# Designing a minibinder for a DUF4440 protein

The target is a DUF4440 domain-containing protein from Chitinophagaceae.

Target sequence: MKNWILLLLICFAVPAFAQNSNEQQILTMLDAQVKEWNKGNIAGYMHGYWENDSLLFIGSNGPRYGYTTTLKRYQQAYPDKAHMGTLTSTITSMKQLSPEYYFIVGKWALKRSAGNVSGSYTLLLRKINDVWVIVCDHSS

Starting binder: MSPSFYADLSPEQRRAYEELMRRLVRRAERDGPEAMRAFYEELAEHYERQPPYREWGRRLREQ

This is the structural model for those sequences.
Amino acid sequence: MKNWILLLLICFAVPAFAQNSNEQQILTMLDAQVKEWNKGNIAGYMHGYWENDSLLFIGSNGPRYGYTTTLKRYQQAYPDKAHMGTLTSTITSMKQLSPEYYFIVGKWALKRSAGNVSGSYTLLLRKINDVWVIVCDHSS
Amino acid sequence: MSPSFYADLSPEQRRAYEELMRRLVRRAERDGPEAMRAFYEELAEHYERQPPYREWGRRLREQ
């Protein structure tokens, strides 16, 4: 009876994120925002934003400043599920502008019983305390 | 009709907008991210005062 030696090929699956891309962290955060919106949780959606009075949000009605103001604007504009709808976001460009800053361009759409709406967005993201957050949002 | 700010920009206007974003970042790196608010207002007014860019500058500040 002969001993049979099995050659075990140890496949080291290097995780894709072993290269630890800031872009992967940003994509994860933006996806989490979409998931929170689609649960009807505007406060959870806002966790992607810089919690500071200097947050810059530029909508169709011009610039507004601050996290609290932005949260209130979302709650007023989207008072129920018929207005919140289902959010889809598609990133069309992602550019690093500096070690701590990214510029993102994308498209958003809301499928809603109150009527579908869509537009584009540009974002500046900053890494603050090791977390990527939106510091400037221009959506229309 | 529902035109979108960024989607309606020409390639030249998109480059100008990206340069505006780079200038915001340079100011924020120098003075902190809190400086972007006041500097954004300065940049938008600057472009609005230049006739070839007046409409573009106004759309950056629009309300």
């Amino acid at each position: 009876m002969k001993n049979w030696i099995l050659l075990l090929l140890i496949c080291f699956a290097v995780p894709a994120f072993a290269q630890n891309s800031n872009e992967q962290q940003i994509l994860t955060m933006l996806d989490a925002q979409v998931k929170e919106w689609n649960k009807g949780n505007i406060a959870g959606y806002m966790h992607g934003y810089w919690e500071n009075d200097s947050l810059l949000f530029i909508g169709s009605n011009g610039p507004r400043y601050g996290y609290t103001t932005t949260l209130k604007r979302y709650q007023q504009a989207y008072p129920d599920k018929a207005h919140m709808g289902t959010l889809t976001s598609t990133i069309t460009s992602m550019k690093q502008l500096s070690p701590e800053y990214y510029f993102i361009v994308g498209k958003w759409a809301l499928k809603r019983s109150a009527g579908n709406v869509s537009g584009s967005y540009t974002l500046l993201l900053r890494k603050i305390n090791d977390v990527w957050v939106i510091v400037c949002d221009h959506s229309s | 009709m529902s035109p979108s700010f960024y989607a309606d920009l020409s390639p030249e206007q998109r480059r100008a907008y990206e340069e505006l974003m780079r200038r915001l970042v340079r100011r924020a790196e120098r003075d902190g991210p809190e400086a972007m608010r006041a500097f954004y207002e300065e940049l938008a007014e600057h472009y609005e005062r230049q006739p070839p860019y007046r409409e573009w500058g106004r759309r950056l500040r629009e309300q």

All structures and binding outcomes here are computed predictions, untested by experiment.

## Variant 1

Q: Does the binder's Phe5→Pro/Tyr17→Arg variant bind more tightly or more loosely than the starting design?

A: Far more loosely, by prediction, with no reliable placement on the target. Originally, Phe5 in the opening loop touches target His138 and hydrogen-bonds to Ser140 through its backbone, while Tyr17 in helix 1 lies against target Phe103 and hydrogen-bonds to Thr122 and His138. Losing both aromatic rings may remove an anchor.

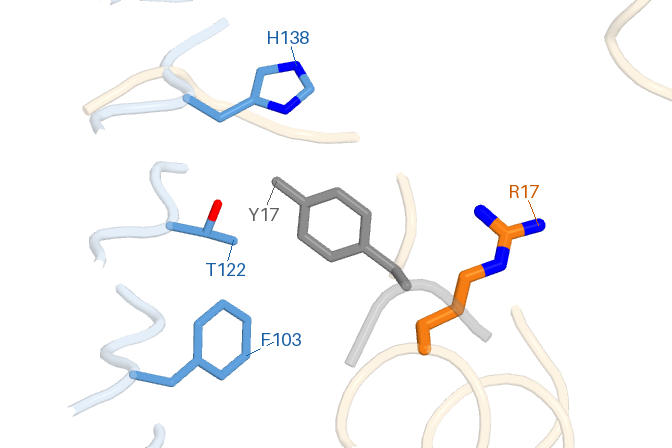
Tyr17→Arg overlaid on the earlier pose near target Phe103, Thr122 and His138, with the old side chain gray, the new orange and target residues blue. Here and below, any dashes link polar atoms that lie close in one sampled model; a bond that most other predictions lack is treated as absent in the text.

## Variant 2

Q: What is the binding consequence of Arg22→Glu/Leu24→Phe?

A: Reduced predicted binding. In helix 1, Glu22 trades contact with target Leu97 for a salt bridge to Lys95, and Phe24 reaches target Tyr101 as well as Leu124. However, the binder shifts and its Glu18 loses that same lysine, so the bridge is merely relocated.

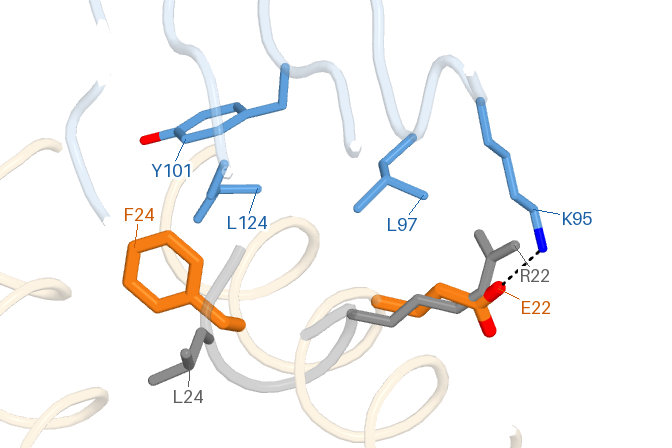
Arg22→Glu/Leu24→Phe beside target Lys95, Leu97, Tyr101 and Leu124.

## Variant 3

Q: How would you describe the impact of Phe5→Tyr/Tyr17→Phe/Met36→Ala/Tyr40→Glu?

A: Negative, the prediction suggests. Tyr5 preserves the old contacts, but Phe17 lacks the hydroxyl that bonds to target Thr122 and His138. In helix 2, Ala36 loses target Val135, and Glu40 abandons target Leu56 and Ile58 to hydrogen-bond with Tyr65. The binder shifts, perhaps from losing both polar and hydrophobic support.

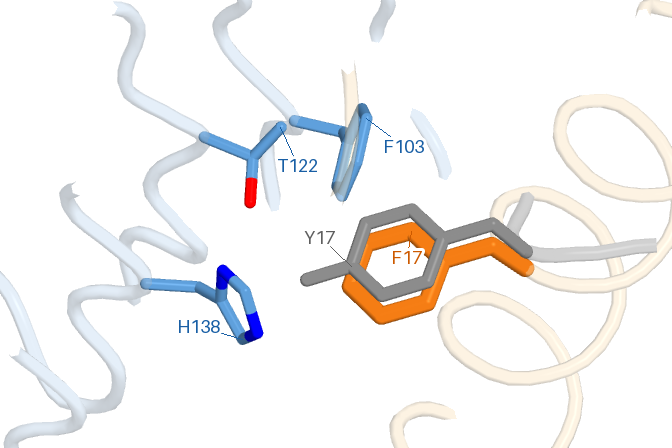
Tyr17→Phe beside target Phe103, Thr122 and His138.

## Variant 4

Q: What happens to binding with Val25→Thr/Arg61→Gln/Gln63→Glu?

A: Predicted binding drops sharply, and no dependable pose emerges. Val25 in helix 1 normally nestles among target Leu97, Tyr101 and Leu124, where a polar hydroxyl may be unwelcome. The other two positions only graze the target near Gly62, but cannot be excluded as causes.

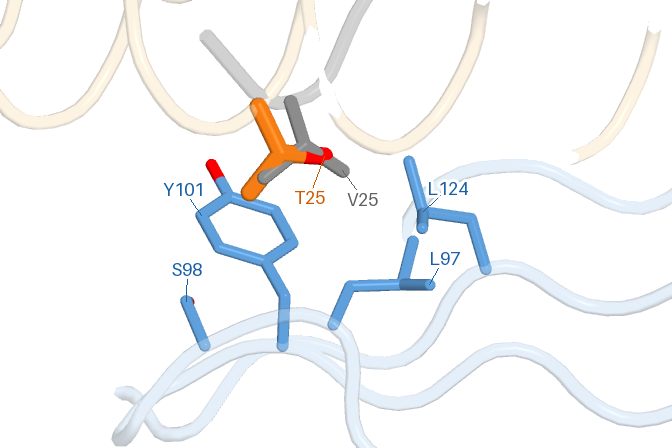
Val25→Thr beside target Leu97, Ser98, Tyr101 and Leu124.

## Variant 5

Q: Does Ala28→Leu/Leu60→Val tighten or loosen binding?

A: It tightens predicted binding, giving a new best design. Leu28 in helix 1 offers target Tyr101 more hydrophobic surface than alanine does. Position 60 in helix 3 stays marginal, brushing target Pro63 instead of Ile58 and His138. Binder Met36 and Phe39 also gain target Leu56, which may help.

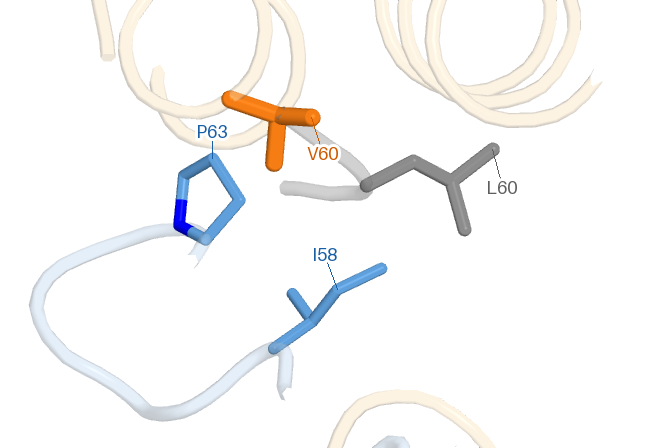
Leu60→Val beside target Ile58 and Pro63, with the binders superimposed.

## Variant 6

Q: What is the consequence of Phe5→Tyr/Tyr17→His/Met21→Leu/Pro33→Glu?

A: Greatly reduced predicted binding against the best design so far, with no trustworthy pose. The substitutions alter the residues facing target His138 (Phe5, Tyr17), Phe103 (Tyr17, Met21) and Trp50 (Pro33, in helix 2), so blame cannot be assigned.

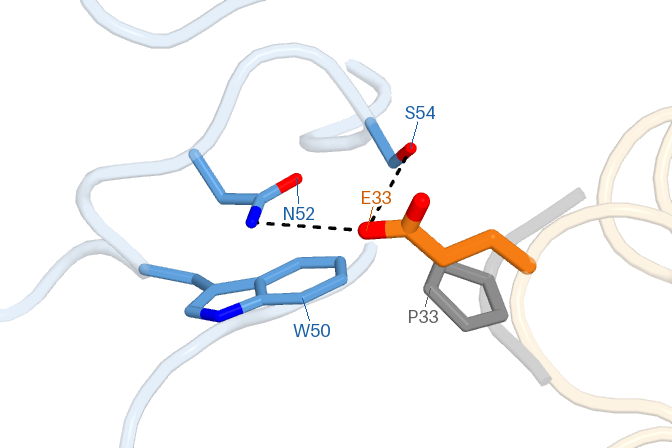
Pro33→Glu beside target Trp50, Asn52 and Ser54.

## Variant 7

Q: What impact does Phe5→Arg/Glu29→Lys/Glu34→Thr/Arg37→Lys have?

A: Negligible, as modelled, and it is not kept. Arg5 leaves target His138 but hydrogen-bonds to the Ser118 backbone. Lys29 loses the bond to target Ser98 while staying against Tyr101. Thr34 drops a faint touch on target Ser54, and Lys37 settles against Tyr65. Gains and losses may cancel.

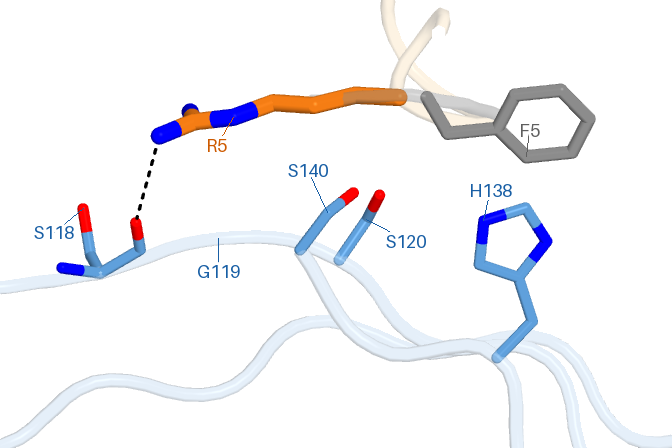
Phe5→Arg beside target Ser118, Gly119, Ser120, His138 and Ser140.

## Variant 8

Q: What happens with Met1→Glu/Phe5→Trp/Tyr6→Phe/Glu18→Asp?

A: Predicted binding decreases greatly. Position 1 stays free, Trp5 still meets target His138 and Ser140, and Asp18 retains the bridge to target Lys95. Phe6 keeps target Thr122 but loses Val105, and binder Tyr17 switches its hydrogen bond from target His138 to Thr122. These modest changes hardly explain the size of the drop.

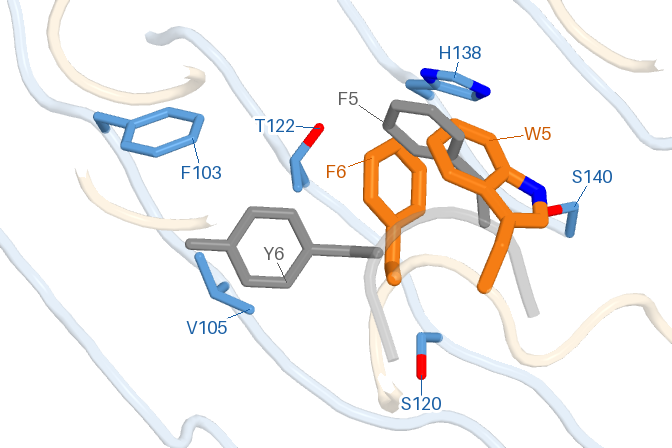
Phe5→Trp/Tyr6→Phe beside target Phe103, Val105, Ser120, Thr122, His138 and Ser140.

## Variant 9

Q: Does Phe5→Leu/Glu34→Lys/Arg37→Tyr bind more tightly or more loosely than the best design so far?

A: Neither; it is predicted to bind about as well and is set aside. Leu5 touches target Ser140 but loses the backbone bond and His138. Lys34 skims target Ser54 as before. Tyr37 engages target Tyr65 more fully and hydrogen-bonds to the Asp53 backbone, possibly compensating.

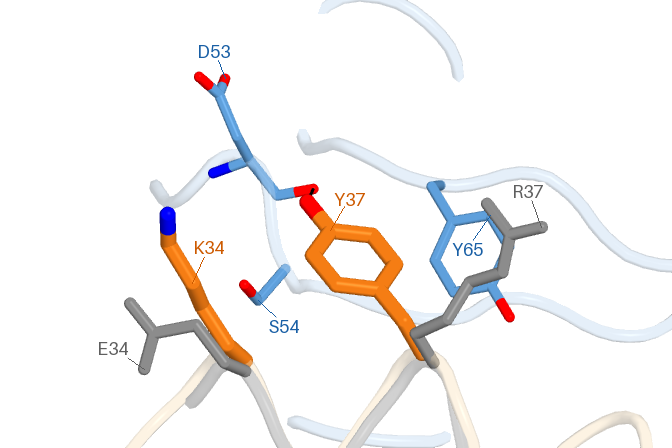
Glu34→Lys/Arg37→Tyr beside target Asp53, Ser54 and Tyr65.

## Variant 10

Q: What is the consequence of Arg22→Glu/Tyr40→Ala/Trp56→Tyr/Val60→Leu?

A: Enhanced predicted binding, and all four substitutions carry forward. Glu22 bridges to target Lys95 while keeping Leu97. Ala40 largely vacates target Leu56, Pro63 and Tyr65, and Leu60 takes over the first two. Unlike the disengaged tryptophan, Tyr56 meets target Ile58, Gly62 and Pro63 and hydrogen-bonds to the Gly59 backbone. Shrinking position 40 may make room for helix 3.

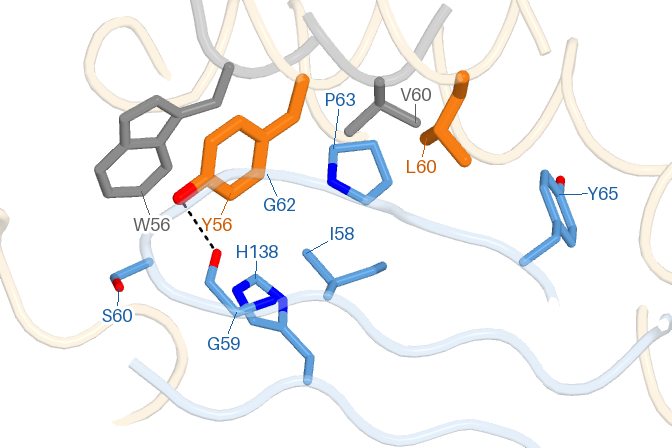
Trp56→Tyr/Val60→Leu near target Ile58, Gly59, Gly62 and Pro63, with the binders superimposed.

## Variant 11

Q: How would you describe the impact of Tyr6→Gln/Glu22→Gln/Arg37→Leu/Leu60→Ile?

A: Strongly negative, by prediction. Gln6 exchanges hydrophobic contact with target Val105 for a hydrogen bond to His138. Neutral Gln22 loses the bridge to target Lys95, Ile60 loses Leu56, and Leu37 retains Tyr65. The binder shifts, plausibly because several supports weaken together.

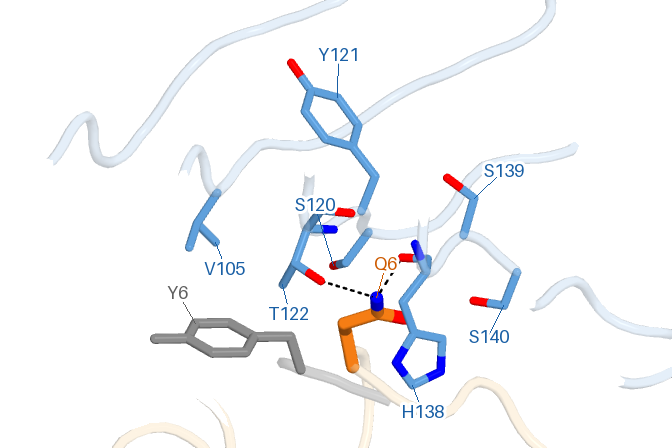
Tyr6→Gln near target Val105, Ser120, Thr122 and His138.

## Variant 12

Q: What happens with Arg14→Gln/Glu22→Arg/Glu34→Pro/Met36→Leu?

A: Predicted binding increases, making this the best design so far. Gln14 and Pro34 have no lasting target contacts, though proline may stiffen the start of helix 2. Arg22 keeps target Leu97 without the Lys95 bridge. Leu36 retains target Ser54 and Leu56 but releases Tyr65 and Val135. The contacts do not readily explain the gain.

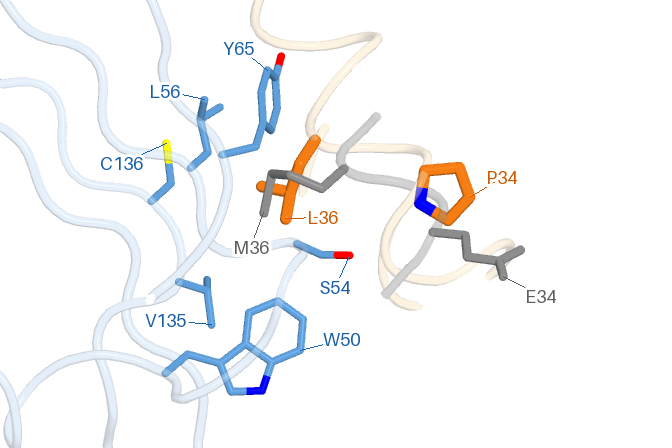
Glu34→Pro/Met36→Leu near target Trp50, Ser54, Leu56, Tyr65 and Val135.

## Variant 13

Q: Does Met21→Thr/Arg22→Gln/Ala40→Tyr tighten or loosen binding?

A: It loosens predicted binding. Short, polar Thr21 keeps target Phe103 but loses Leu97 and Leu124, while Gln22 still touches Leu97. Tyr40 reaches target Ile58 and Pro63, yet helix 3 loses target Ser60. Poorer hydrophobic coverage at position 21 may contribute.

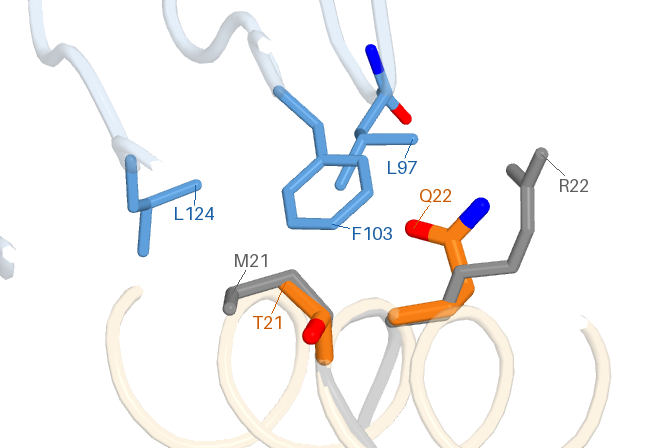
Met21→Thr/Arg22→Gln beside target Leu97, Phe103 and Leu124.

## Variant 14

Q: What is the consequence of Met1→Glu/Phe5→Tyr/Tyr17→Phe?

A: Reduced predicted binding. Glu1 only brushes target Ser118, and Tyr5 touches target Ser140 without the backbone bond. Phe17 stays against target Phe103 and Thr122 but again forfeits the hydrogen bonds. The hydroxyl probably matters, although position 5 changes in every variant that tests it.

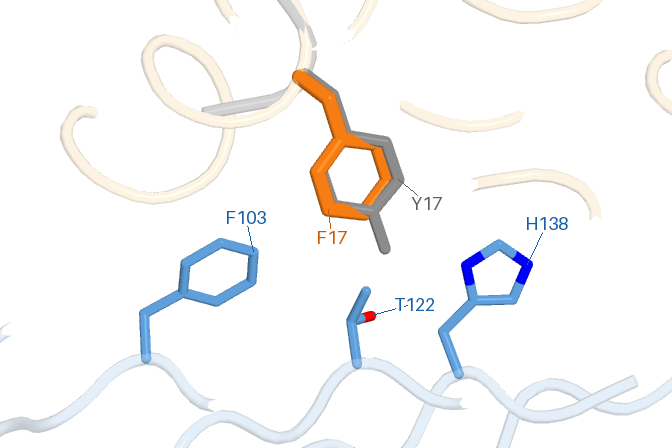
Tyr17→Phe near target Phe103, Thr122 and His138.

## Variant 15

Q: What impact does Asp31→Asn/Leu36→Met have?

A: A negative one, as modelled. Position 31 stays off the target. Met36 keeps target Leu56 and trades Ser54 for Val135 and Cys136, while helix 3 loses target Ser60. With Variant 12, this suggests that leucine seats the binder better than the more flexible methionine.

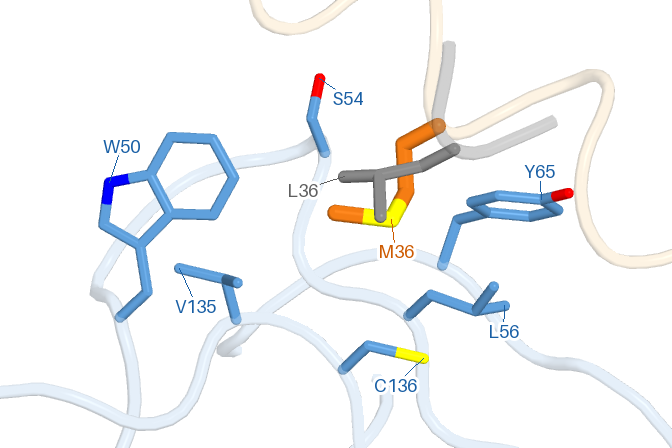
Leu36→Met near target Ser54, Leu56, Val135 and Cys136.

## Variant 16

Q: What happens with Ser4→Ala/Tyr6→Phe/Leu24→Arg/Leu36→Val?

A: Predicted binding falls steeply. Ala4 loses the hydrogen bond to target Ser120, and charged Arg24 leaves hydrophobic target Leu124. Phe6 retains its partners, while Val36 adds target Tyr65. The losses at positions 4 and 24 are plausible causes, but every variant replacing Tyr6 also fares very poorly.

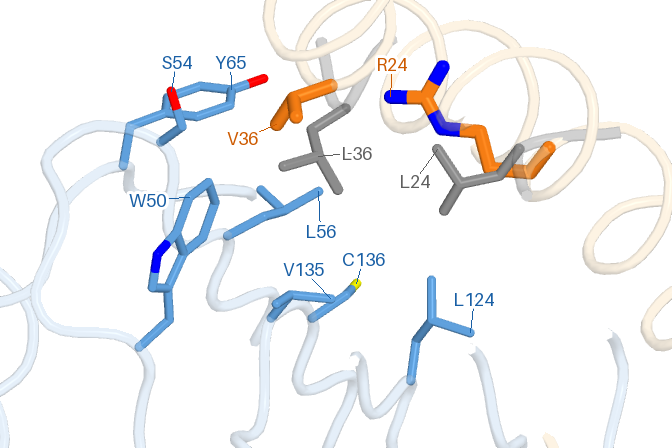
Leu24→Arg/Leu36→Val near target Ser54, Leu56, Tyr65 and Leu124.

## Variant 17

Q: Does Met21→Phe/Val25→Thr/Leu28→Phe/Arg37→Met bind more tightly or more loosely?

A: Neither, by prediction, so the best design so far stands. Phe21 loses target Leu97, Thr25 loses Leu124, and Met37 keeps Tyr65. Phe28 extends beyond target Tyr101 to Trp50, Arg126 and Val135, perhaps offsetting those losses. Threonine at position 25 therefore seems tolerable in some settings, despite Variant 4.

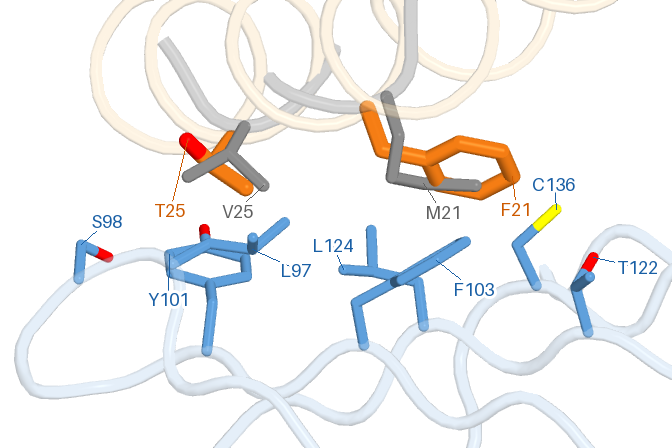
Met21→Phe/Val25→Thr near target Leu97, Tyr101, Phe103 and Leu124.

## Variant 18

Q: What is the consequence of Pro3→Arg/Met21→Tyr/Glu42→Asp?

A: Enhanced predicted binding, and all three are kept. Positions 3 and 42 remain free of the target. Tyr21 gives up target Leu97 but covers Phe103 and Leu124 and hydrogen-bonds to Thr122, suiting this partly polar patch. Binder Phe5 also moves from target Ser140 onto Ser120, Tyr121 and Thr122, so the credit may be shared.

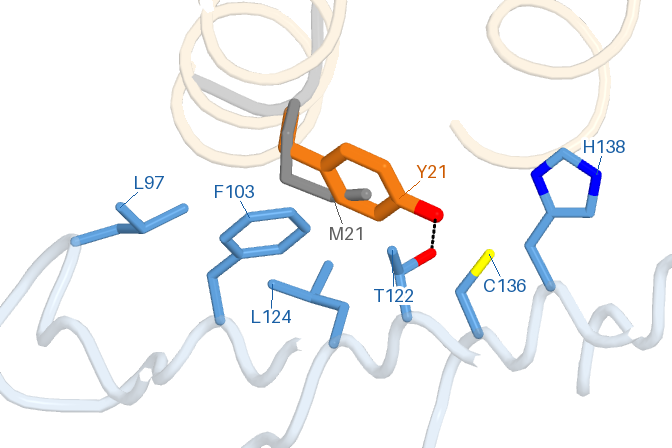
Met21→Tyr near target Leu97, Phe103, Thr122 and Leu124.

## Variant 19

Q: How would you describe the impact of Gln14→Arg/Tyr21→Met/Leu36→Phe?

A: Negligible, the prediction suggests, and it is not adopted. Position 14 stays uninvolved. Met21 regains target Leu97 but loses the Thr122 bond. Phe36 keeps target Leu56 and swaps Ser54 for Trp50 and Val135. Either the changes balance or Tyr21 is dispensable.

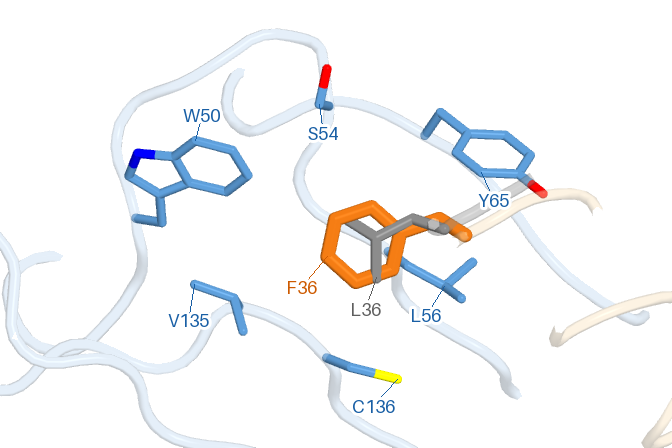
Leu36→Phe near target Trp50, Ser54, Leu56 and Val135.

## What the target wants

Variant 18 is the best overall, with a confidently modelled interface and far stronger predicted binding than the start.

Final binder: MSRSFYADLSPEQQRAYEELYRRLVRRLERDGPPALRAFAEDLAEHYERQPPYREYGRRLREQ

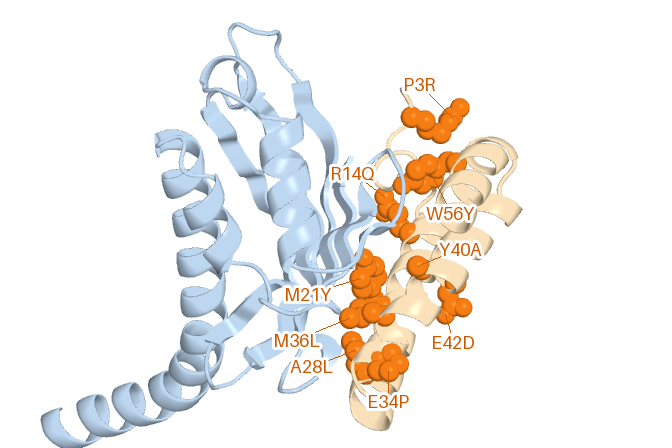
The final complex, with the target pale blue, the binder pale orange and side chains differing from the start as orange spheres.

The predictions favor a hydrophobic helix 1 face edged with hydrogen bonds, although substitutions are only tested in groups. Binder Tyr17 covers target Phe103 while bonding to Thr122 and His138. Position 21 suits tyrosine or methionine, and Leu24, Val25 and Leu28 cover target Leu97, Tyr101 and Leu124. Alongside, binder Glu18 pairs with target Lys95, and Glu29 with Ser98.

In the opening loop, the predictions favor Tyr6 against target Val105 and Thr122, and Ser4 bonding to Ser120. Farther along, they favor leucine or phenylalanine at position 36 against target Leu56, and a small residue at 40 combined with Tyr56. Positions 34 and 37 accept varied side chains.

Changes to avoid, on these predictions, are replacing Tyr6 or Tyr17, shortening position 21 or 36, and putting a charge at 24.